Mutations in a minibinder against a GatB/YqeY domain-containing protein

The target is a GatB/YqeY domain-containing protein from Chloroflexota.

Target sequence: MSITEQLVEDLKTAMKAQDEVTKGAIRLIRAAVKNAEIEKGGELDDEAALEVLGRMAKQHRDSIAAYRQHGREDLAAQEEAELAVVSRYLPEQMGEDEIRALVQQVVAELGASGPGDRGKVMGRLMPQLKGRADGSAVNRIVGELLGQGA

Starting binder sequence: MTEVERLAKQIYRLQMEAARRGTHEDESTQRELKRLITMRIRAFRRQARAQGHPDGELSPEDKKKVEMRKKFAKEEPGVEVKA

The two are predicted to dock like this:
Amino acid sequence: MSITEQLVEDLKTAMKAQDEVTKGAIRLIRAAVKNAEIEKGGELDDEAALEVLGRMAKQHRDSIAAYRQHGREDLAAQEEAELAVVSRYLPEQMGEDEIRALVQQVVAELGASGPGDRGKVMGRLMPQLKGRADGSAVNRIVGELLGQGA
Amino acid sequence: MTEVERLAKQIYRLQMEAARRGTHEDESTQRELKRLITMRIRAFRRQARAQGHPDGELSPEDKKKVEMRKKFAKEEPGVEVKA
């Protein structure tokens, strides 16, 4: 069953269960997928749908961080609830410590030692991280590890 | 950023807000969505003329985007946006 088909079935299930959090989150996902379909001019395959979900997850994570930085734990909790539903359709998401461990491994494998190696490290990392990690966090961590080698 | 891209982002933002709040059926939401879609169609035509297409004839790719957006404007965003 494709991701888009699974979303339809899960929306029906959430509606029958009167699960307002899940229902709202799936509506949000389906709106984002539909927008991407319109801009592509056709239905999305699973790979393209996963890219949409990954961007949504990033937006939710960025919002959570911003709300917490400003003391809005109530809004952060709302964003977390939506992110939890989005995450059901994605590979298990990597935390900062897991990203850092993978970056350290790739840096060692490539013998990377400074900022000039950033592109090489990113190129090796991104296929492994697609849909699993925030690209901004990955880039920041790579910069920290390679810049510290100066 | 092109006017077409800016309007696409505005339409997306409205659809996401409507999906989050369950307000897609509101008359004001539908009116604003239709207005933005009309403006984007006009922007597509201006872009086509700037690219040397008299009468604002769109590329096949852009025609498909316009037709899909028109079709889905009549459906509930995020729930029944496609046929």

All structures and outcomes described here are computed predictions, not laboratory measurements.

The first variant combines Y12T, R20Q and F72Y. In the starting binder, Tyr12 contacts target Ala32 and Asn35, Arg20 touches target Leu28 and forms salt bridges with Glu79 and Glu82, and Phe72 meets target Lys34 and Ile38. Predicted affinity drops sharply. The variant cannot be placed reliably on the target; losing the salt bridges is a plausible cause, but no mutation is isolated. The starting sequence remains the working design.

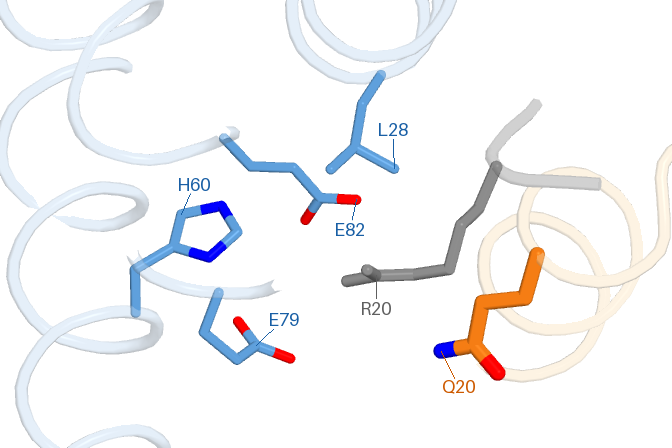
R20Q, with the variant overlaid on the earlier pose, showing the old side chain in gray, the new in orange, and target Leu28, His60, Glu79 and Glu82 in blue. Each close-up shows one of several predicted models, with close polar atoms joined by dashes; the description keeps to bonds found in a majority of the models.

T38I changes a threonine in binder helix 2 that has no stable target contact. Relative to the working design, it weakens the modelled association and is dropped. No reliable binding arrangement emerges, and the contacts do not explain the loss.

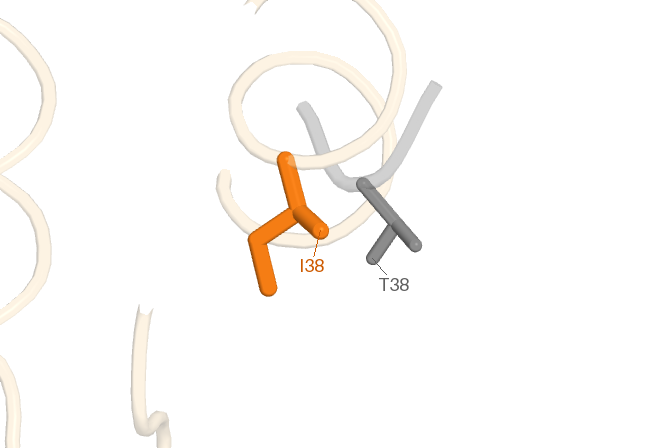
T38I, with no target residue close enough to show.

K65V replaces a helix 3 lysine that rests against target Glu39 and hydrogen-bonds to its backbone. Predicted binding improves over the working design, and the mutation is kept. Valine still touches Glu39 but lacks the hydrogen bond, while binder Met68 loses target Glu37 and binder Phe72 loses target Lys34. These losses offer no evident reason for the gain.

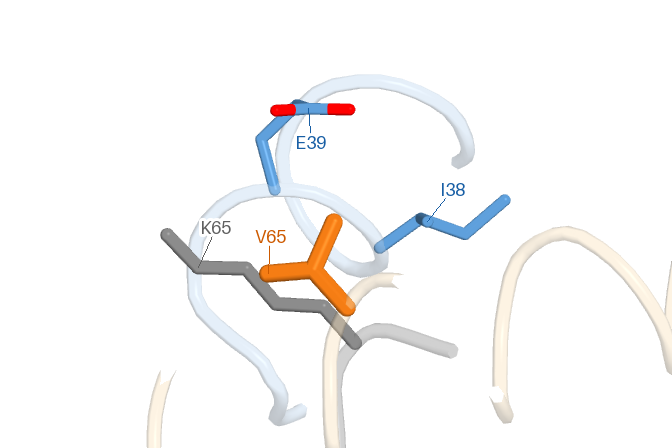
K65V beside target Ile38 and Glu39.

E61K reverses the charge of a helix 3 residue with no persistent target contact. The prediction is that binding is up substantially, and Lys61 joins Val65 in the working design. The lysine only grazes target Lys40, but binder Phe72 regains target Lys34 and binder Val81 reaches target Leu11. A positive charge may better suit this acidic stretch of the target, which includes Glu37, Glu39 and Glu43.

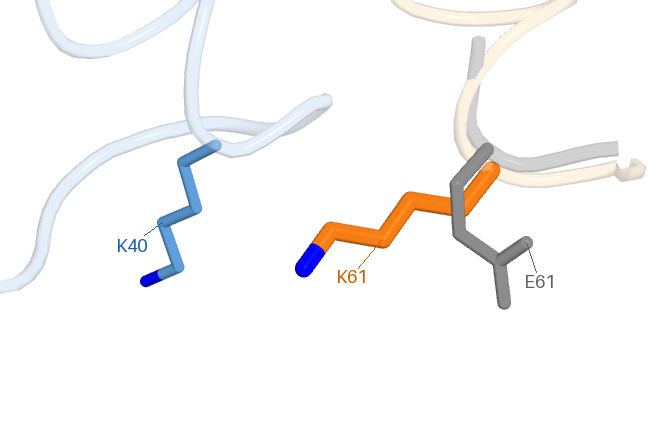
E61K beside target Lys40.

V65K restores lysine where the binder's valine touches target Glu39. In silico, affinity declines steeply relative to the working design, so Val65 stays. Lysine keeps the contact and recovers the hydrogen bond to the Glu39 backbone. In this setting, that bond may not repay the cost of immobilizing and desolvating a long, charged side chain.

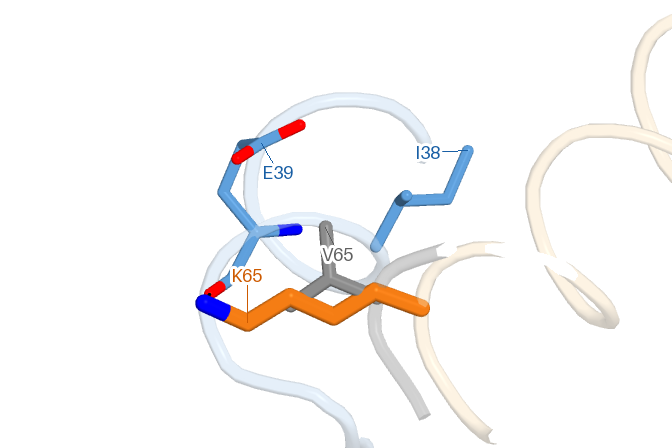
V65K beside target Ile38 and Glu39.

R40N, K61Q and R69L come together. Binder Arg40, in helix 2, and Arg69, in helix 3, both form salt bridges with target Glu39. Arg69 also hydrogen-bonds to target Asn35 and contacts Ile38, while binder Lys61 brushes target Lys40. With these mutations, affinity is expected to fall greatly, and they are discarded. The binder shifts and both bridges disappear: Asn40 has no lasting contact, Leu69 keeps only target Ile38, and Gln61 touches target Gly41 and hydrogen-bonds to the Lys40 backbone. Removing three positive charges near an acidic surface probably contributes, although their effects cannot be separated.

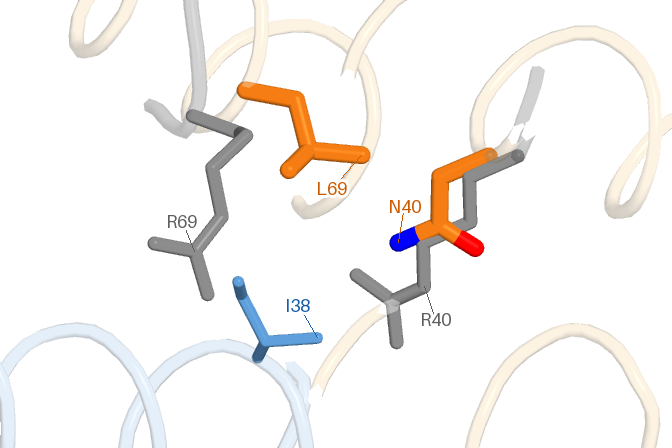
R69L and R40N near target Ile38, with the old binder overlaid on the new pose.

The next variant carries R40W, V65K and P77Y. Binder Arg40 pairs with target Glu39, binder Val65 touches that same glutamate, and binder Pro77 has no stable contact. Predicted affinity goes up, and all three mutations enter the working design. In a shifted pose, Trp40 lies against target Ile38, Lys65 contacts target Ile38 and Gly41 and hydrogen-bonds to the Glu39 backbone, and Tyr77 has no regular partner. Helix 1 contacts rearrange, and both salt bridges to target Glu39 are lost. Better burial of Ile38 may compensate, and the new pose may accommodate the previously unfavorable Lys65, but no single mutation can be credited.

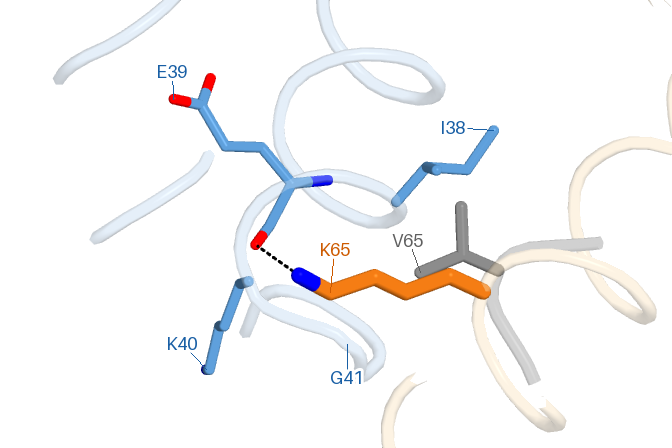
V65K near target Ile38, Glu39, Lys40 and Gly41, with the old binder overlaid on the new pose.

K64L alters a helix 3 lysine lying against target Gly41. It leaves the predicted association essentially unaltered and is not adopted. Leucine scarcely reaches Gly41, suggesting that close contact here contributes little.

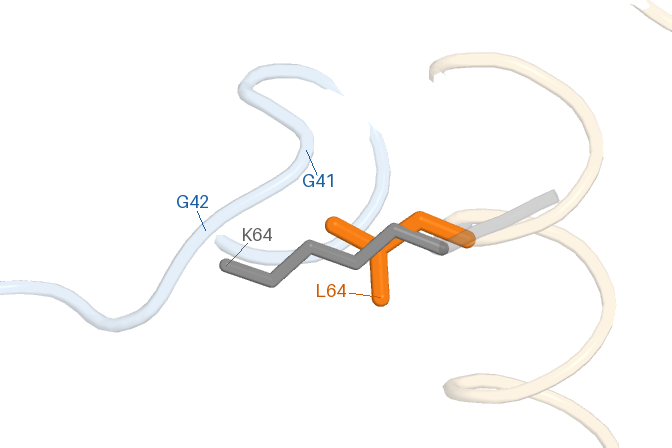
K64L beside target Gly41 and Gly42.

E32S and Q51S, in binder helix 2, accompany D55G in a loop; none of the original residues consistently touches the target. Computed binding holds steady, and the working design is unchanged. The replacements also stay out of contact, which probably explains their lack of effect.

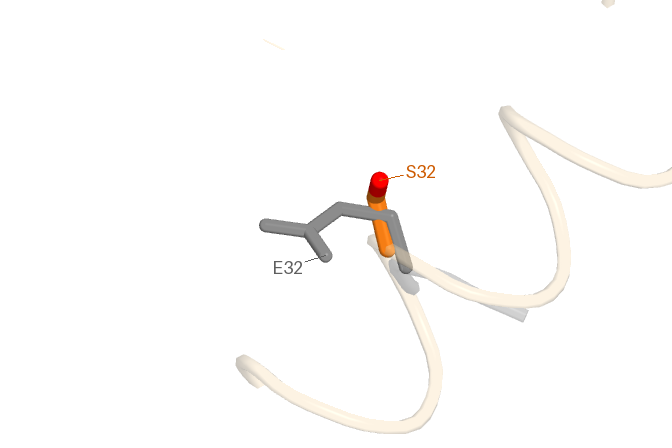
E32S, with no target residue close enough to show.

Y12M replaces the helix 1 tyrosine that now covers target Ala31, Ala32 and Asn35. The prediction is that binding is flat, and Tyr12 stays. Methionine reaches the same three residues, so covering these small side chains appears to require neither a ring nor a hydroxyl.

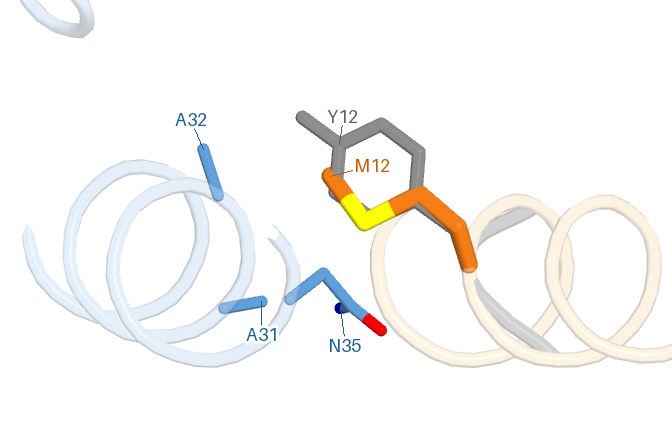
Y12M beside target Ala31, Ala32 and Asn35.

H24G removes a binder loop histidine that leans on target Arg27 and hydrogen-bonds to it. In silico, affinity is on par with the working design, which keeps His24. Glycine loses both interactions, but binder Glu25 gains a salt bridge to Arg27 that may offset them.

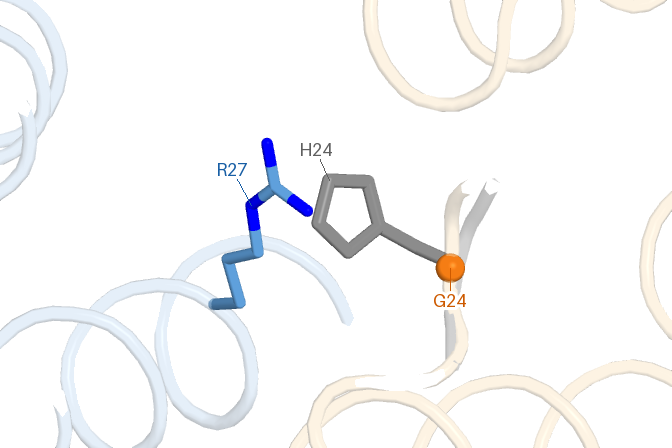
H24G beside target Arg27.

R20L, K64E and E76G alter three charged binder residues. Arg20 contacts target Leu28 and pairs with Glu79 and Glu82, Lys64 touches target Gly41, and Glu76 pairs with target Arg27 and Arg30. Should the binder carry all three, its affinity is predicted to fall sharply, so the set is dropped. Leu20 retains only Leu28, Glu64 skims Gly41, and Gly76 has no lasting contact, although binder Lys61 now meets Gly41. The likely costs are the lost salt bridges at two sites and a new negative charge near the target's acidic stretch.

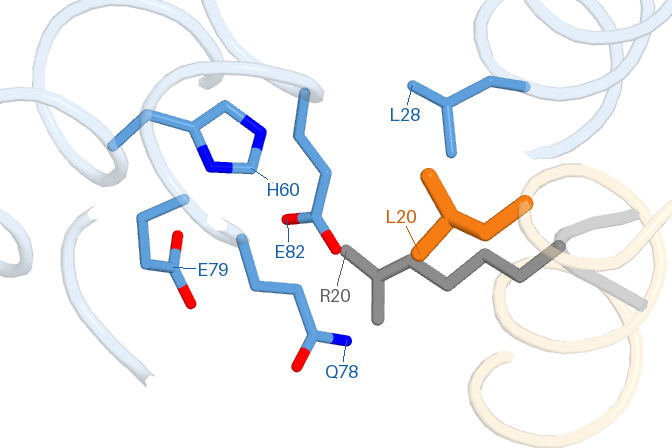
R20L beside target Leu28, His60, Gln78, Glu79 and Glu82.

Another variant combines A19T, R69H and E76F. Binder Ala19 sits against target Arg27 and Leu28, Arg69 engages target Asn35 and Ile38, and Glu76 bridges target Arg27 and Arg30. Predicted affinity goes down markedly, and none is kept. Thr19 preserves both contacts, His69 keeps Ile38 without the Asn35 hydrogen bond, and Phe76 rests on Arg30 without either salt bridge. Binder His24 also loses target Arg27. The accumulated polar losses may be responsible, though crowding by threonine cannot be excluded.

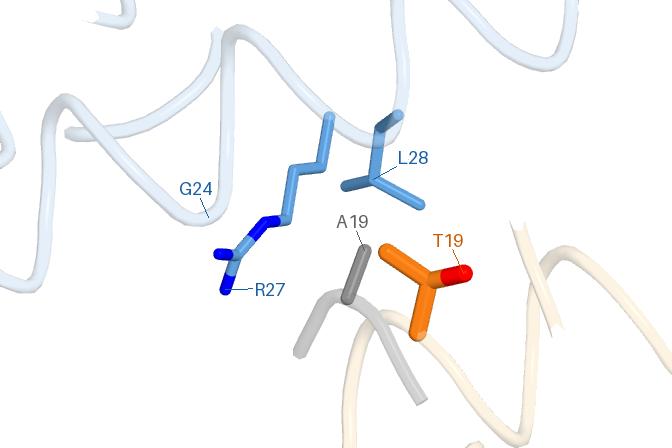
A19T beside target Gly24, Arg27 and Leu28.

Y12L changes the binder tyrosine over target Ala31, Ala32 and Asn35. The modelled association is about the same as for the working design, which is retained. Leucine contacts Ala31 and Asn35 but not Ala32, again suggesting that a sizeable nonpolar side chain suffices.

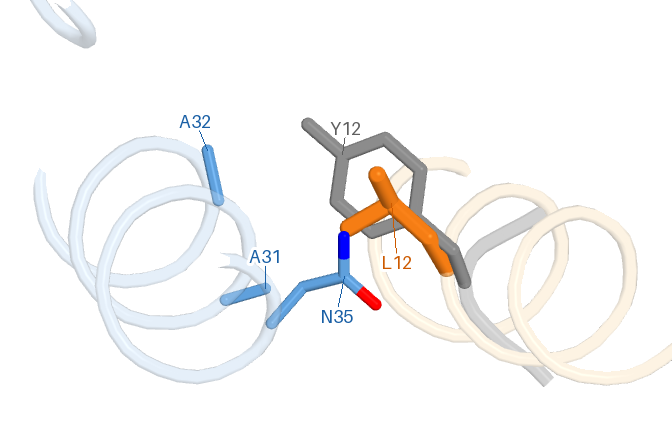
Y12L beside target Ala31, Ala32 and Asn35.

E76V removes the helix 3 glutamate paired with target Arg27 and Arg30. Predicted binding holds steady, and the mutation is not carried forward. Valine only brushes Arg30, binder His24 loses its hydrogen bond to Arg27, and binder Phe72 loses Arg30. These salt bridges may barely repay their desolvation cost, and their loss alone seems unlikely to explain the declines in the variants containing E76G or E76F.

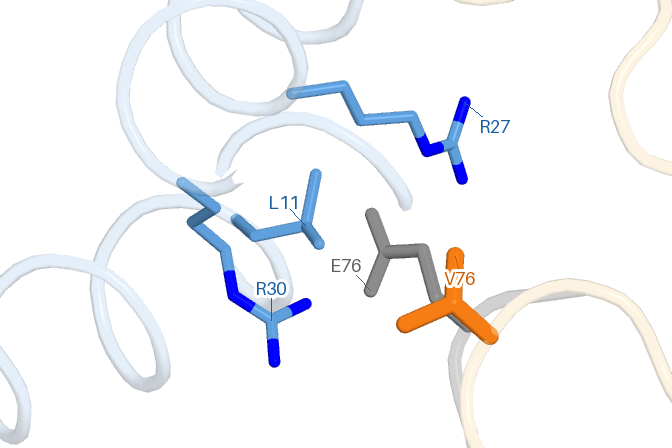
E76V beside target Leu11, Arg27 and Arg30.

F72H replaces the helix 3 phenylalanine lying across target Arg30, Ala31 and Lys34. Binding is predicted to be flat, and Phe72 remains. The smaller, more polar histidine touches only Lys34, implying that the other two contacts add little.

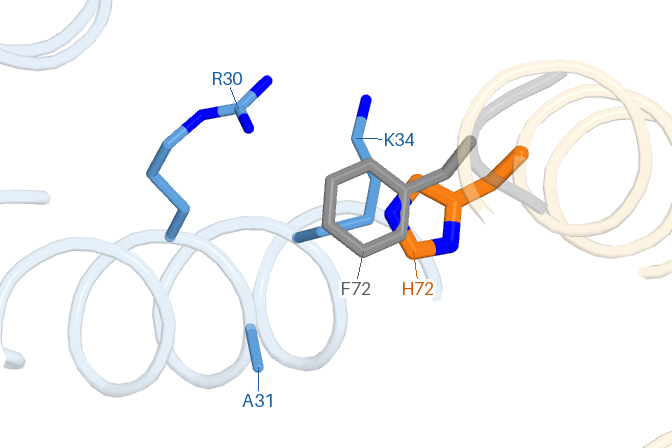
F72H beside target Arg30, Ala31 and Lys34.

K64H changes the binder lysine that contacts target Gly41. Computed affinity is on par with the working design, so Lys64 stays. Histidine, like leucine, makes only a glancing contact with Gly41, consistent with a tolerant position at the edge of the interface.

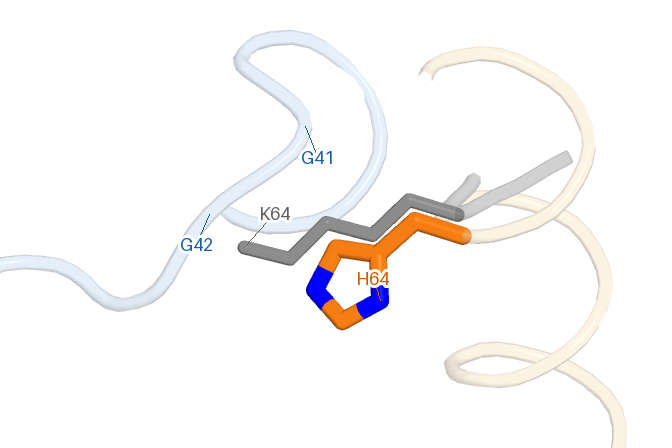
K64H beside target Gly41 and Gly42.

Q15E puts a negative charge where a helix 1 glutamine touches target Ala31. With this mutation, affinity is expected to hold steady, and the working design is unchanged. Glutamate hardly reaches Ala31, suggesting that the original contact is a minor one.

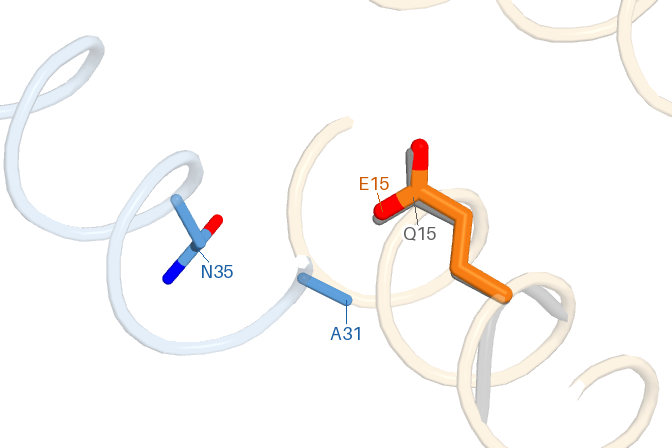
Q15E beside target Ala31 and Asn35.

The best design overall carries R40W, E61K and P77Y, with position 65 back at its original lysine. It is predicted to bind far better than the starting design, and its interface is modelled with confidence.

Final binder sequence: MTEVERLAKQIYRLQMEAARRGTHEDESTQRELKRLITMWIRAFRRQARAQGHPDGELSPKDKKKVEMRKKFAKEEYGVEVKA

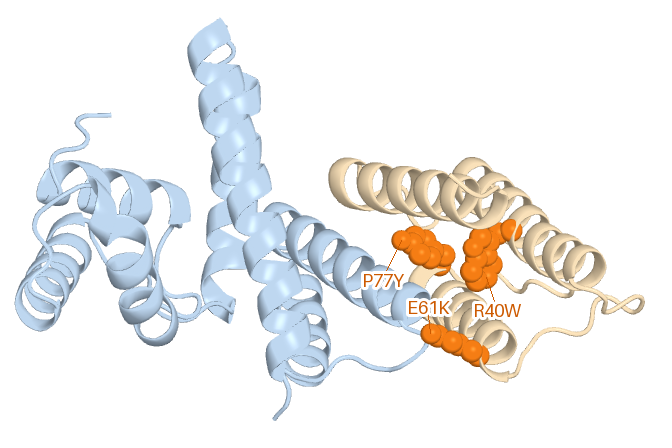
The final complex, with the target in pale blue, the binder in pale orange, and side chains that differ from the start as orange spheres.

The predictions favor a binder that covers the target helix from Arg27 to Glu39 with nonpolar surface, supported by positive charges. On binder helix 1, position 12 accepts tyrosine, methionine or leucine over target Ala31 and Asn35, while binder Met16 and Ala19 cover target Leu28. Binder Arg20 pairs with target Glu79 and Glu82 and appears worth preserving, although it is only ever replaced alongside other mutations.

Around target Ile38, the favored arrangement uses binder Trp40, Lys65, Met68 and Arg69, the last also hydrogen-bonding to target Asn35. Lysine in place of glutamate at binder position 61 gives the largest predicted gain from one mutation. Position 65 depends on context: valine is preferred with Arg40 and Pro77, whereas lysine is accommodated with Trp40 and Tyr77. Binder positions 15, 24, 64, 72 and 76 tolerate the single substitutions tried, without benefit. The predictions disfavor combinations that remove Arg20 or Arg69 or strip positive charge from the face meeting the target's glutamates, and they also disfavor T38I, even though that binder position has no stable target contact.